Mutating an antibody Fv against the monooxygenase YcnE

Target, YcnE from Burkholderiales: MHYVFARITVKPEVAELAKSLLLDLVAKSRQHPGCMAYELFQQTEAPHVFQTVEHWKDKADAEAHMKTLHVGAALAAASPLLATGPEIVAYGRLA

Starting Fv: VH: EVQLQESGPSLVKPSQTLSLTCSVTGDSVTRGNWSWIRKFPGNKLEYMGYIILGGITYYHPSLKSRISITRDTSKNQYYLQLNSVTTEDTATYYCASQSNYVWGAGTTVTVSS VL: DIVLTQSPATLSVTPGDSVSLSCRASQSILKFLHWYQQKSHESPRLLIKYASQSMSGIPSRFSGSGSGTDFTLSINSVETEDFGMYFCQQLYSLPFTFGGGTKLEIK

Computed backbone of the complex, before any changes:
Amino acid sequence: MHYVFARITVKPEVAELAKSLLLDLVAKSRQHPGCMAYELFQQTEAPHVFQTVEHWKDKADAEAHMKTLHVGAALAAASPLLATGPEIVAYGRLA
Amino acid sequence: EVQLQESGPSLVKPSQTLSLTCSVTGDSVTRGNWSWIRKFPGNKLEYMGYIILGGITYYHPSLKSRISITRDTSKNQYYLQLNSVTTEDTATYYCASQSNYVWGAGTTVTVSS
Amino acid sequence: DIVLTQSPATLSVTPGDSVSLSCRASQSILKFLHWYQQKSHESPRLLIKYASQSMSGIPSRFSGSGSGTDFTLSINSVETEDFGMYFCQQLYSLPFTFGGGTKLEIK
Repeated sequence: MHYVFARITVKPEVAELAKSLLLDLVAKSRQHPGCMAYELFQQTEAPHVFQTVEHWKDKADAEAHMKTLHVGAALAAASPLLATGPEIVAYGRLA
Repeated sequence: EVQLQESGPSLVKPSQTLSLTCSVTGDSVTRGNWSWIRKFPGNKLEYMGYIILGGITYYHPSLKSRISITRDTSKNQYYLQLNSVTTEDTATYYCASQSNYVWGAGTTVTVSS
Repeated sequence: DIVLTQSPATLSVTPGDSVSLSCRASQSILKFLHWYQQKSHESPRLLIKYASQSMSGIPSRFSGSGSGTDFTLSINSVETEDFGMYFCQQLYSLPFTFGGGTKLEIK
């Protein structure tokens, strides 16, 4: 079991464009082998801040996902929208 | 201000390896999207591939067996290597940052005997 | 691969005319389309990003519109410096692709 949380902070003026890109990413990522859950959240008070909550069968599946063509396209398209670098961190479940 | 400049040979013989360098100033090659694009005679543009965050690469399927894109963080450069060239690889080669929306000036490479 | 079809291939105009250049995608690319200008002996210059967002320093006579499959670059009152090639590029799906270009030339 492998959990990944990614915080994506975009420039405020491109929040709607980023949302559409990230929703497309979620739909494709849910179909990847070993993806057990892939959820996307938007901060209610800061709509330019997004959070993924990802559950992978193992670390290797998450790493293979990062190398897929659709993730590559999303990273390339998202680069100029970011206000800061994405924060991608693995977590252990405690409860 | 981000600037990109290509360098390398202008003439390469068929079956040889084309090697190009992109020198980057104003940003780090360790982040963003660092691409190679070429323009054929007749104005057709082809996206060849990229190197991005974590050293992840993408190569156009038609080039995948022959292309390599690498970087040197100490020199702030990234590179194109295209093996086994033919006359059909004659083009103007550009390095480009899709994160900064900047292209290099381009370098024309002729593949001829 | 996503095919971008630009029309017309050539557009002959007199300075002062207003023109529209078309880029049509073979499938939806949302708003992930860029417009470039390339003059003789120069590298491509990005004019419009994400279908409609003008780059800093681009004259206001340039504007972009569209989403999905149909996109337009408009030039109001063409100036002599505007002659050259115009390309669209999609950044929605790999491989990223370019249109065939529209040549804007003096009549």

Binder residues are marked HC (heavy chain) or LC (light chain), and all others belong to the target. Numbering runs sequentially along each chain. The starting site is largely hydrophobic and helical, spanning Leu17 to Asp24 and Leu69 to Leu81. Every structure and outcome here is a model's prediction, not a measurement.

Round 1. HC N33Y/Y50N/Y101W ranks worse than the starting design, which remains the current lead. Originally HC Asn33 grazes Ala76, HC Tyr50 hydrogen-bonds to the Gly72 backbone, and HC Tyr101 rests on Pro80. The variant cannot be placed reliably, and no one mutation can be blamed.

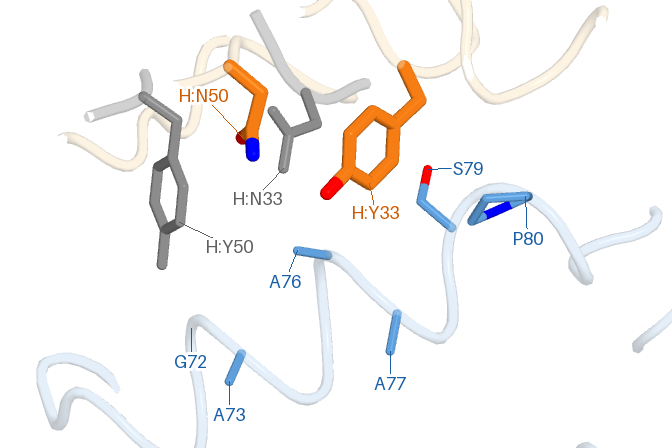
HC N33Y/Y50N near Gly72, Ala76 and Pro80, with old side chains gray, new ones orange and target residues blue. Each close-up shows one of several predicted models, with close polar atoms joined by dashes; some don't hold up in repeat predictions, and the text doesn't count them.

Round 2. HC L53F/Q98M scores far above the start and becomes the current lead. HC Leu53 has no steady contact, whereas phenylalanine lies against Leu75, Leu82, Gly85 and Pro86. HC Met98 packs against Pro80, which glutamine only brushes. HC Asn33 gains a hydrogen bond to Ser79, though a few contacts elsewhere go. Better coverage of nonpolar surface probably explains the gain, which belongs to the pair.

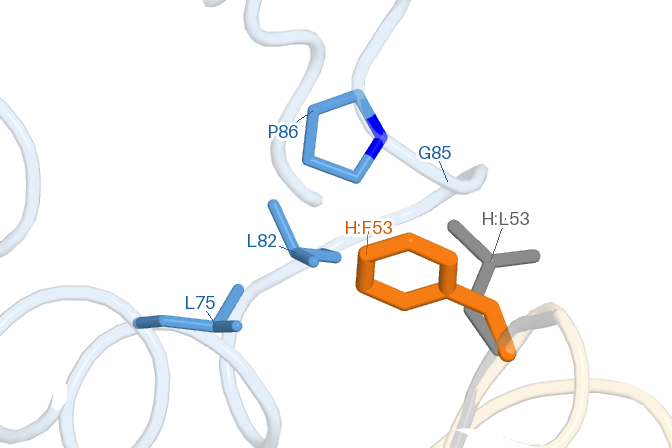
HC L53F with Leu75, Leu82, Gly85 and Pro86, the old binder laid onto the new pose.

Round 3. LC L30R is predicted to bind more weakly than the current lead. Leucine skims Ser20 and Leu21, while arginine hydrogen-bonds to the Ser20 backbone and forms a salt bridge with Asp24. However, LC Phe32 loses Leu81. The new polar contacts may not repay the lost packing and the cost of stripping water from charged groups.

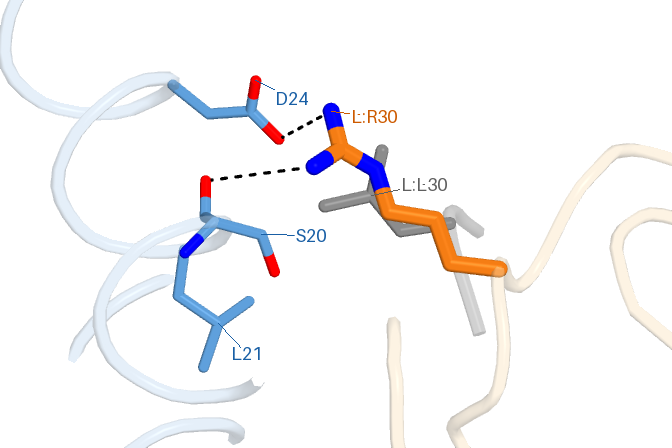
LC L30R with Ser20, Leu21 and Asp24.

Round 4. HC R31N/G54F with LC F96Y ranks better, and all three are carried forward. HC positions 31 and 54 previously lack steady contacts; now HC Asn31 meets Gly85 and HC Phe54 covers Pro86 and Ile88. LC Tyr96 keeps the packing on Ala76 and adds a hydrogen bond to its backbone, plausibly through the new hydroxyl. Hydrogen bonds also appear from HC Tyr101 to Lys11 and from LC Gln53 to the Glu13 backbone. The individual contributions cannot be separated.

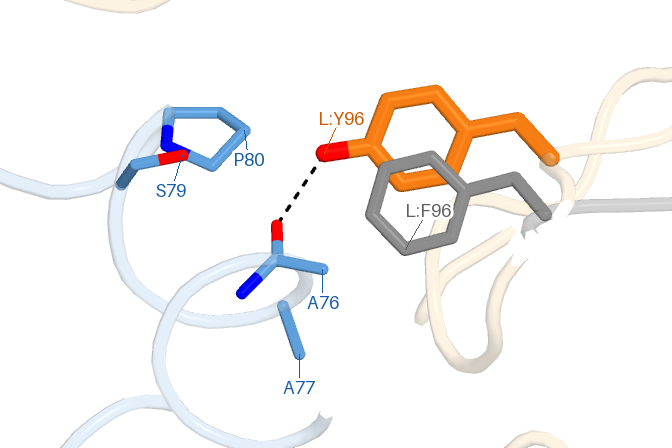
LC F96Y with Ala76, Ala77, Ser79 and Pro80.

Round 5. With HC F53V, the design is expected to be a much weaker binder. The ring that spans Leu75, Leu82 and Pro86 is gone, and no dependable pose emerges. Valine is hydrophobic too but, like the original leucine, probably cannot cover this patch.

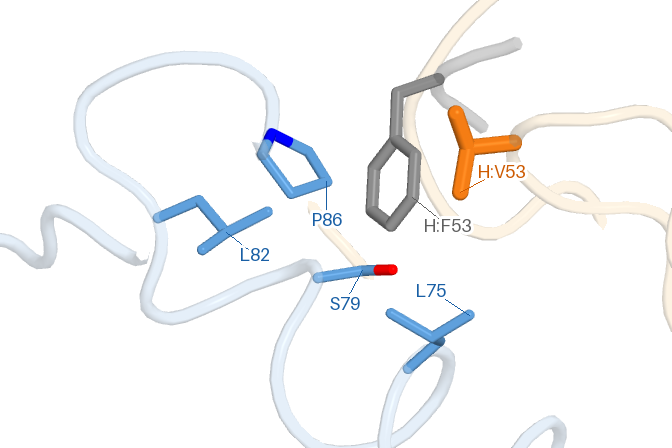
HC F53V with Leu75, Ser79, Leu82 and Pro86.

Round 6. HC S99F/Y101S with LC Y92L scores far below the current lead. In that design, the HC Ser99 backbone and HC Tyr101 both hydrogen-bond to Lys11, and LC Tyr92 leans on Leu21. The variant's placement is uncertain, so added bulk and the loss of either tyrosine all remain possible causes.

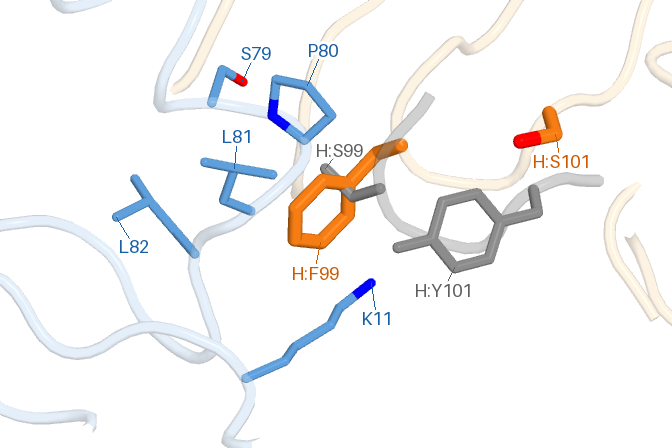
HC S99F/Y101S with Lys11, Pro80 and Leu81.

Round 7. HC N31F ranks far worse. Asparagine sits against Gly85, and with phenylalanine the model finds no convincing arrangement. A rigid ring may fit poorly so near the target's backbone, where the flexible starting arginine could turn away.

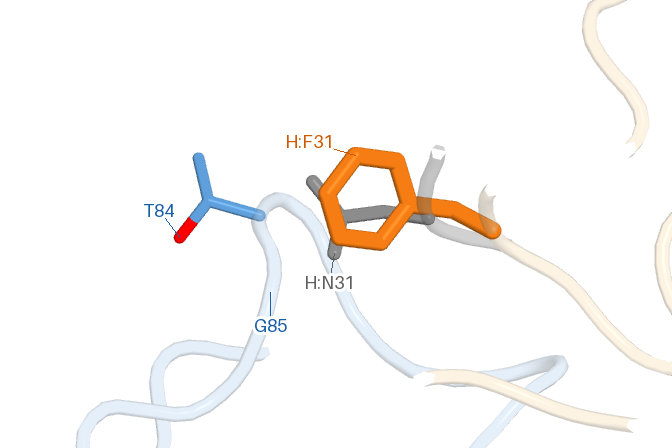
HC N31F beside Thr84 and Gly85.

Round 8. Predicted binding is much weaker with LC Y50T. Tyrosine spreads across Val14, Leu17 and Leu81, while the threonine variant has no trustworthy pose. Threonine keeps a hydroxyl, so the broad ring is probably what this cluster needs.

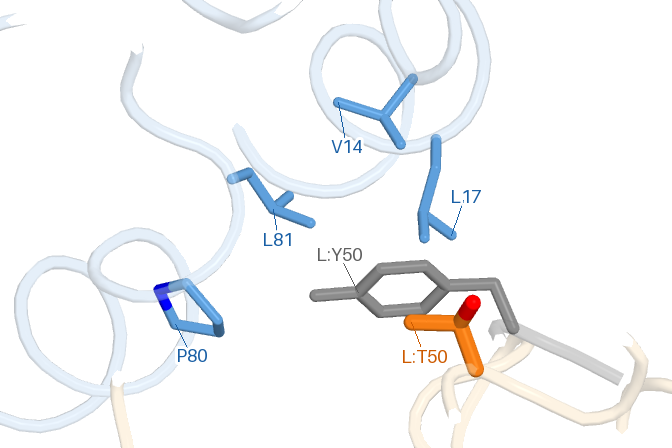
LC Y50T with Val14, Leu17, Pro80 and Leu81.

Round 9. HC N31Y/Y50R falls far below the current lead in the ranking. The residues replaced contact Gly85 and Ala76 respectively, and the resulting pose is unresolved. Another ring at HC 31 echoes round 7, although a charge beside nonpolar Ala76 could also hurt.

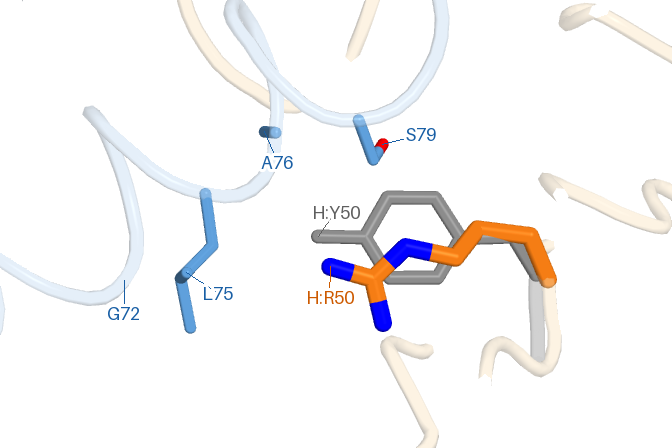
HC Y50R with Gly72, Leu75, Ala76 and Ser79, the variant laid onto the earlier design's pose.

Round 10. LC S93G scores above the current lead and replaces it. Neither serine nor glycine touches the target steadily, so contacts do not explain this. Glycine might let the loop settle more comfortably between LC Tyr92 and LC Leu94.

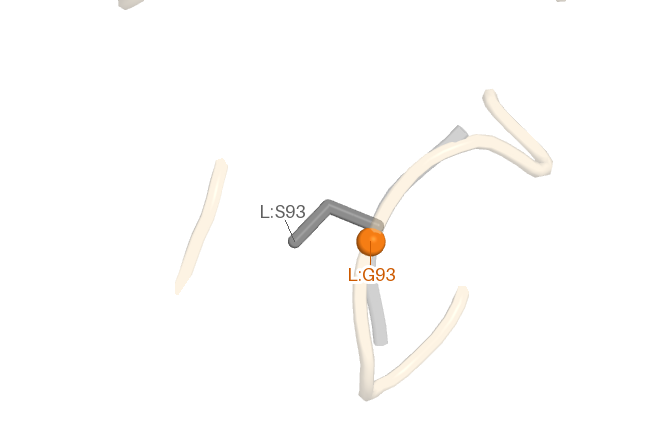
LC S93G, with no target residue close enough to draw.

Round 11. HC I56A with LC L94G/Y96H is predicted to bind far more weakly. HC 56 loses Leu75, and LC 94 trades packing on Ala76 for glancing contact with Leu69 and Ala73. LC His96 still touches Ala76, but its hydrogen bond goes to the Ala73 backbone. The pose shifts, and HC Asn33 loses Ser79 and Pro80. Shrinking three side chains together seems to remove support along this helix.

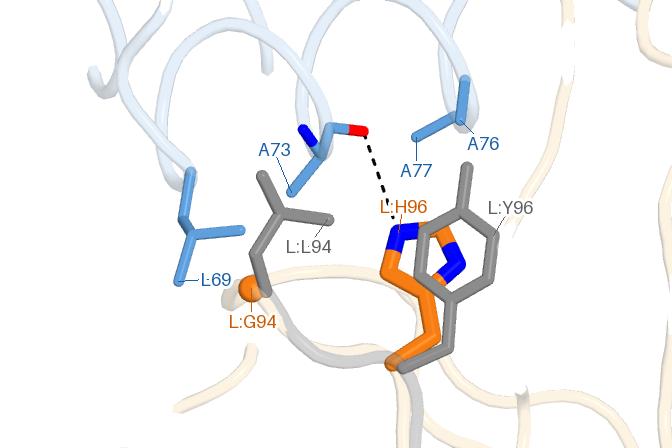
LC L94G/Y96H with Leu69, Ala73, Ala76 and Ala77, the old binder laid onto the new pose.

Round 12. LC L94E ranks worse. Leucine packs against Ala76, but glutamate only brushes Leu69, Gly72 and Ala73, despite which the heavy chain gains some contacts. A carboxylate likely suits this nonpolar face poorly, having no positive partner there.

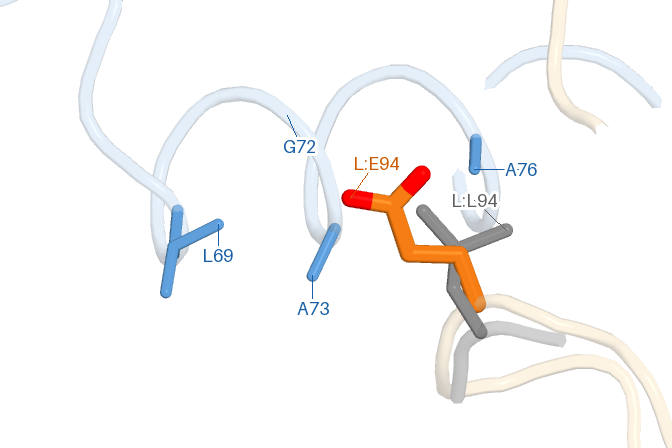
LC L94E with Leu69, Gly72, Ala73 and Ala76.

Round 13. HC S99A scores about level with the current lead, which keeps its serine. The hydrogen bond to Lys11 survives because it uses the binder's backbone, and alanine adds packing on Pro80 without clear benefit. The serine hydroxyl appears dispensable.

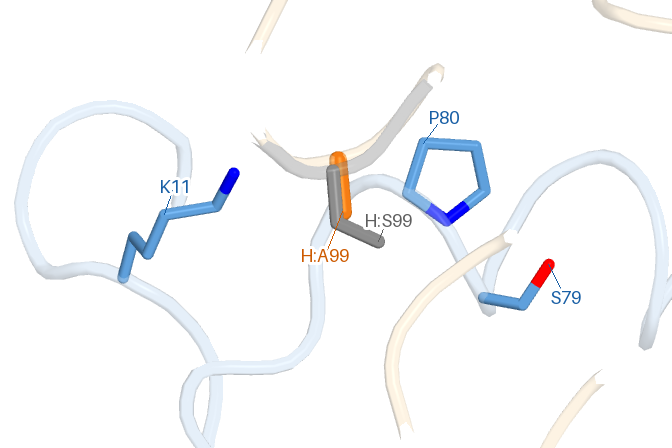
HC S99A with Lys11, Ser79 and Pro80.

Round 14. HC Y50S with LC L30R is expected to be a weaker binder. Serine gives up the tyrosine's contact with Ala76. Arginine again pairs with Asp24, where leucine now has no steady contact, and LC Phe32 loses Ala77. As in round 3, the salt bridge comes with lost packing nearby, though here either mutation may be responsible.

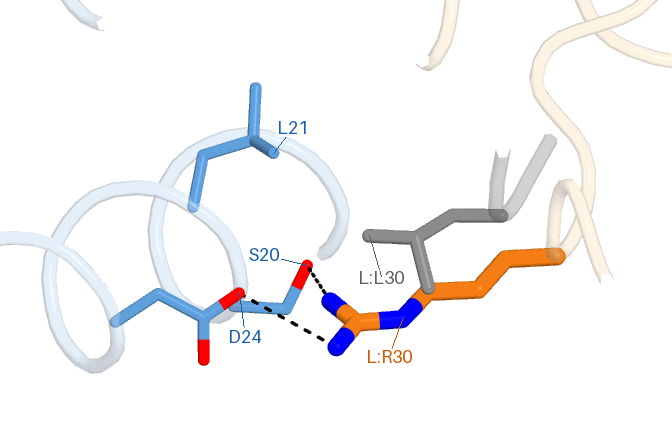
LC L30R with Ser20, Leu21 and Asp24.

Round 15. HC F53W/F54I ranks far worse. HC Trp53 retains Leu82 and Pro86 and adds Ser79 and Gly85, but leaves Leu75. HC Ile54 loses the phenylalanine's hold on Pro86 and Ile88. That loss is a plausible cause, but tryptophan is not tested alone.

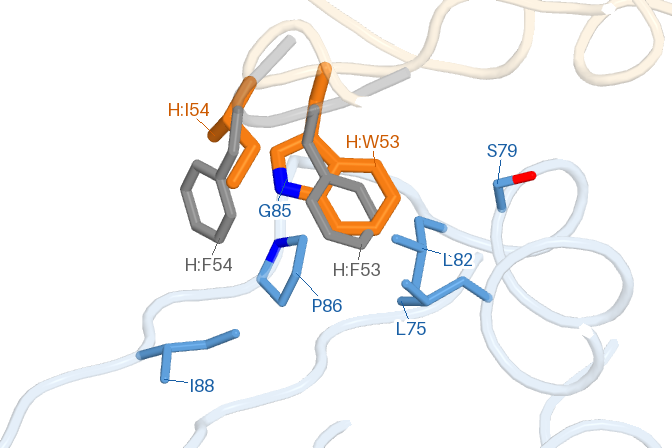
HC F53W/F54I with Leu75, Leu82, Pro86 and Ile88.

The best design is that of round 10, carrying HC R31N/L53F/G54F/Q98M and LC S93G/F96Y. It ranks far better than the start, and its interface is predicted with confidence.

Final Fv: VH: EVQLQESGPSLVKPSQTLSLTCSVTGDSVTNGNWSWIRKFPGNKLEYMGYIIFFGITYYHPSLKSRISITRDTSKNQYYLQLNSVTTEDTATYYCASMSNYVWGAGTTVTVSS VL: DIVLTQSPATLSVTPGDSVSLSCRASQSILKFLHWYQQKSHESPRLLIKYASQSMSGIPSRFSGSGSGTDFTLSINSVETEDFGMYFCQQLYGLPYTFGGGTKLEIK

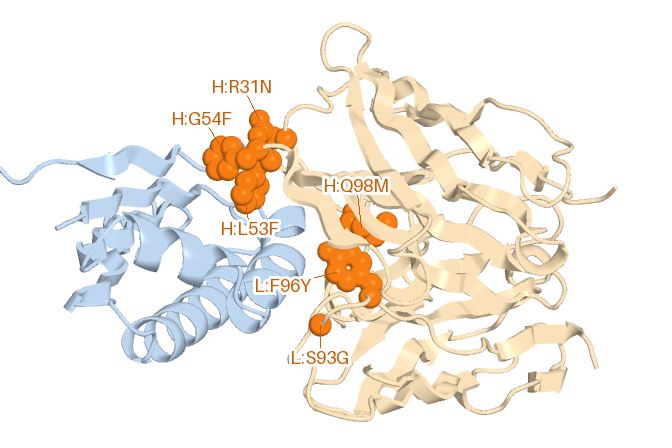
The final complex, target pale blue and binder pale orange, with side chains that differ from the start as orange spheres.

Against this target, the predictions favor broad hydrophobic coverage. The clearest needs are phenylalanine at HC 53 over Leu75, Leu82 and Pro86, tyrosine at LC 50 over Val14, Leu17 and Leu81, and a nonpolar residue such as leucine at LC 94 against Ala76. HC Phe54 on Pro86 and Ile88, HC Met98 on Pro80, HC Asn31 on Gly85, and HC Tyr50 and LC Tyr96 on Ala76 are supported mainly as parts of combinations. Around this packing, the preferred design keeps hydrogen bonds to Lys11, Ser79 and the Glu13 and Ala76 backbones, with glycine at LC 93 and a small residue at HC 99. The predictions argue against shrinking the aromatic anchors, placing a ring at HC 31, putting a negative charge at LC 94, or reaching for Asp24 with arginine at LC 30.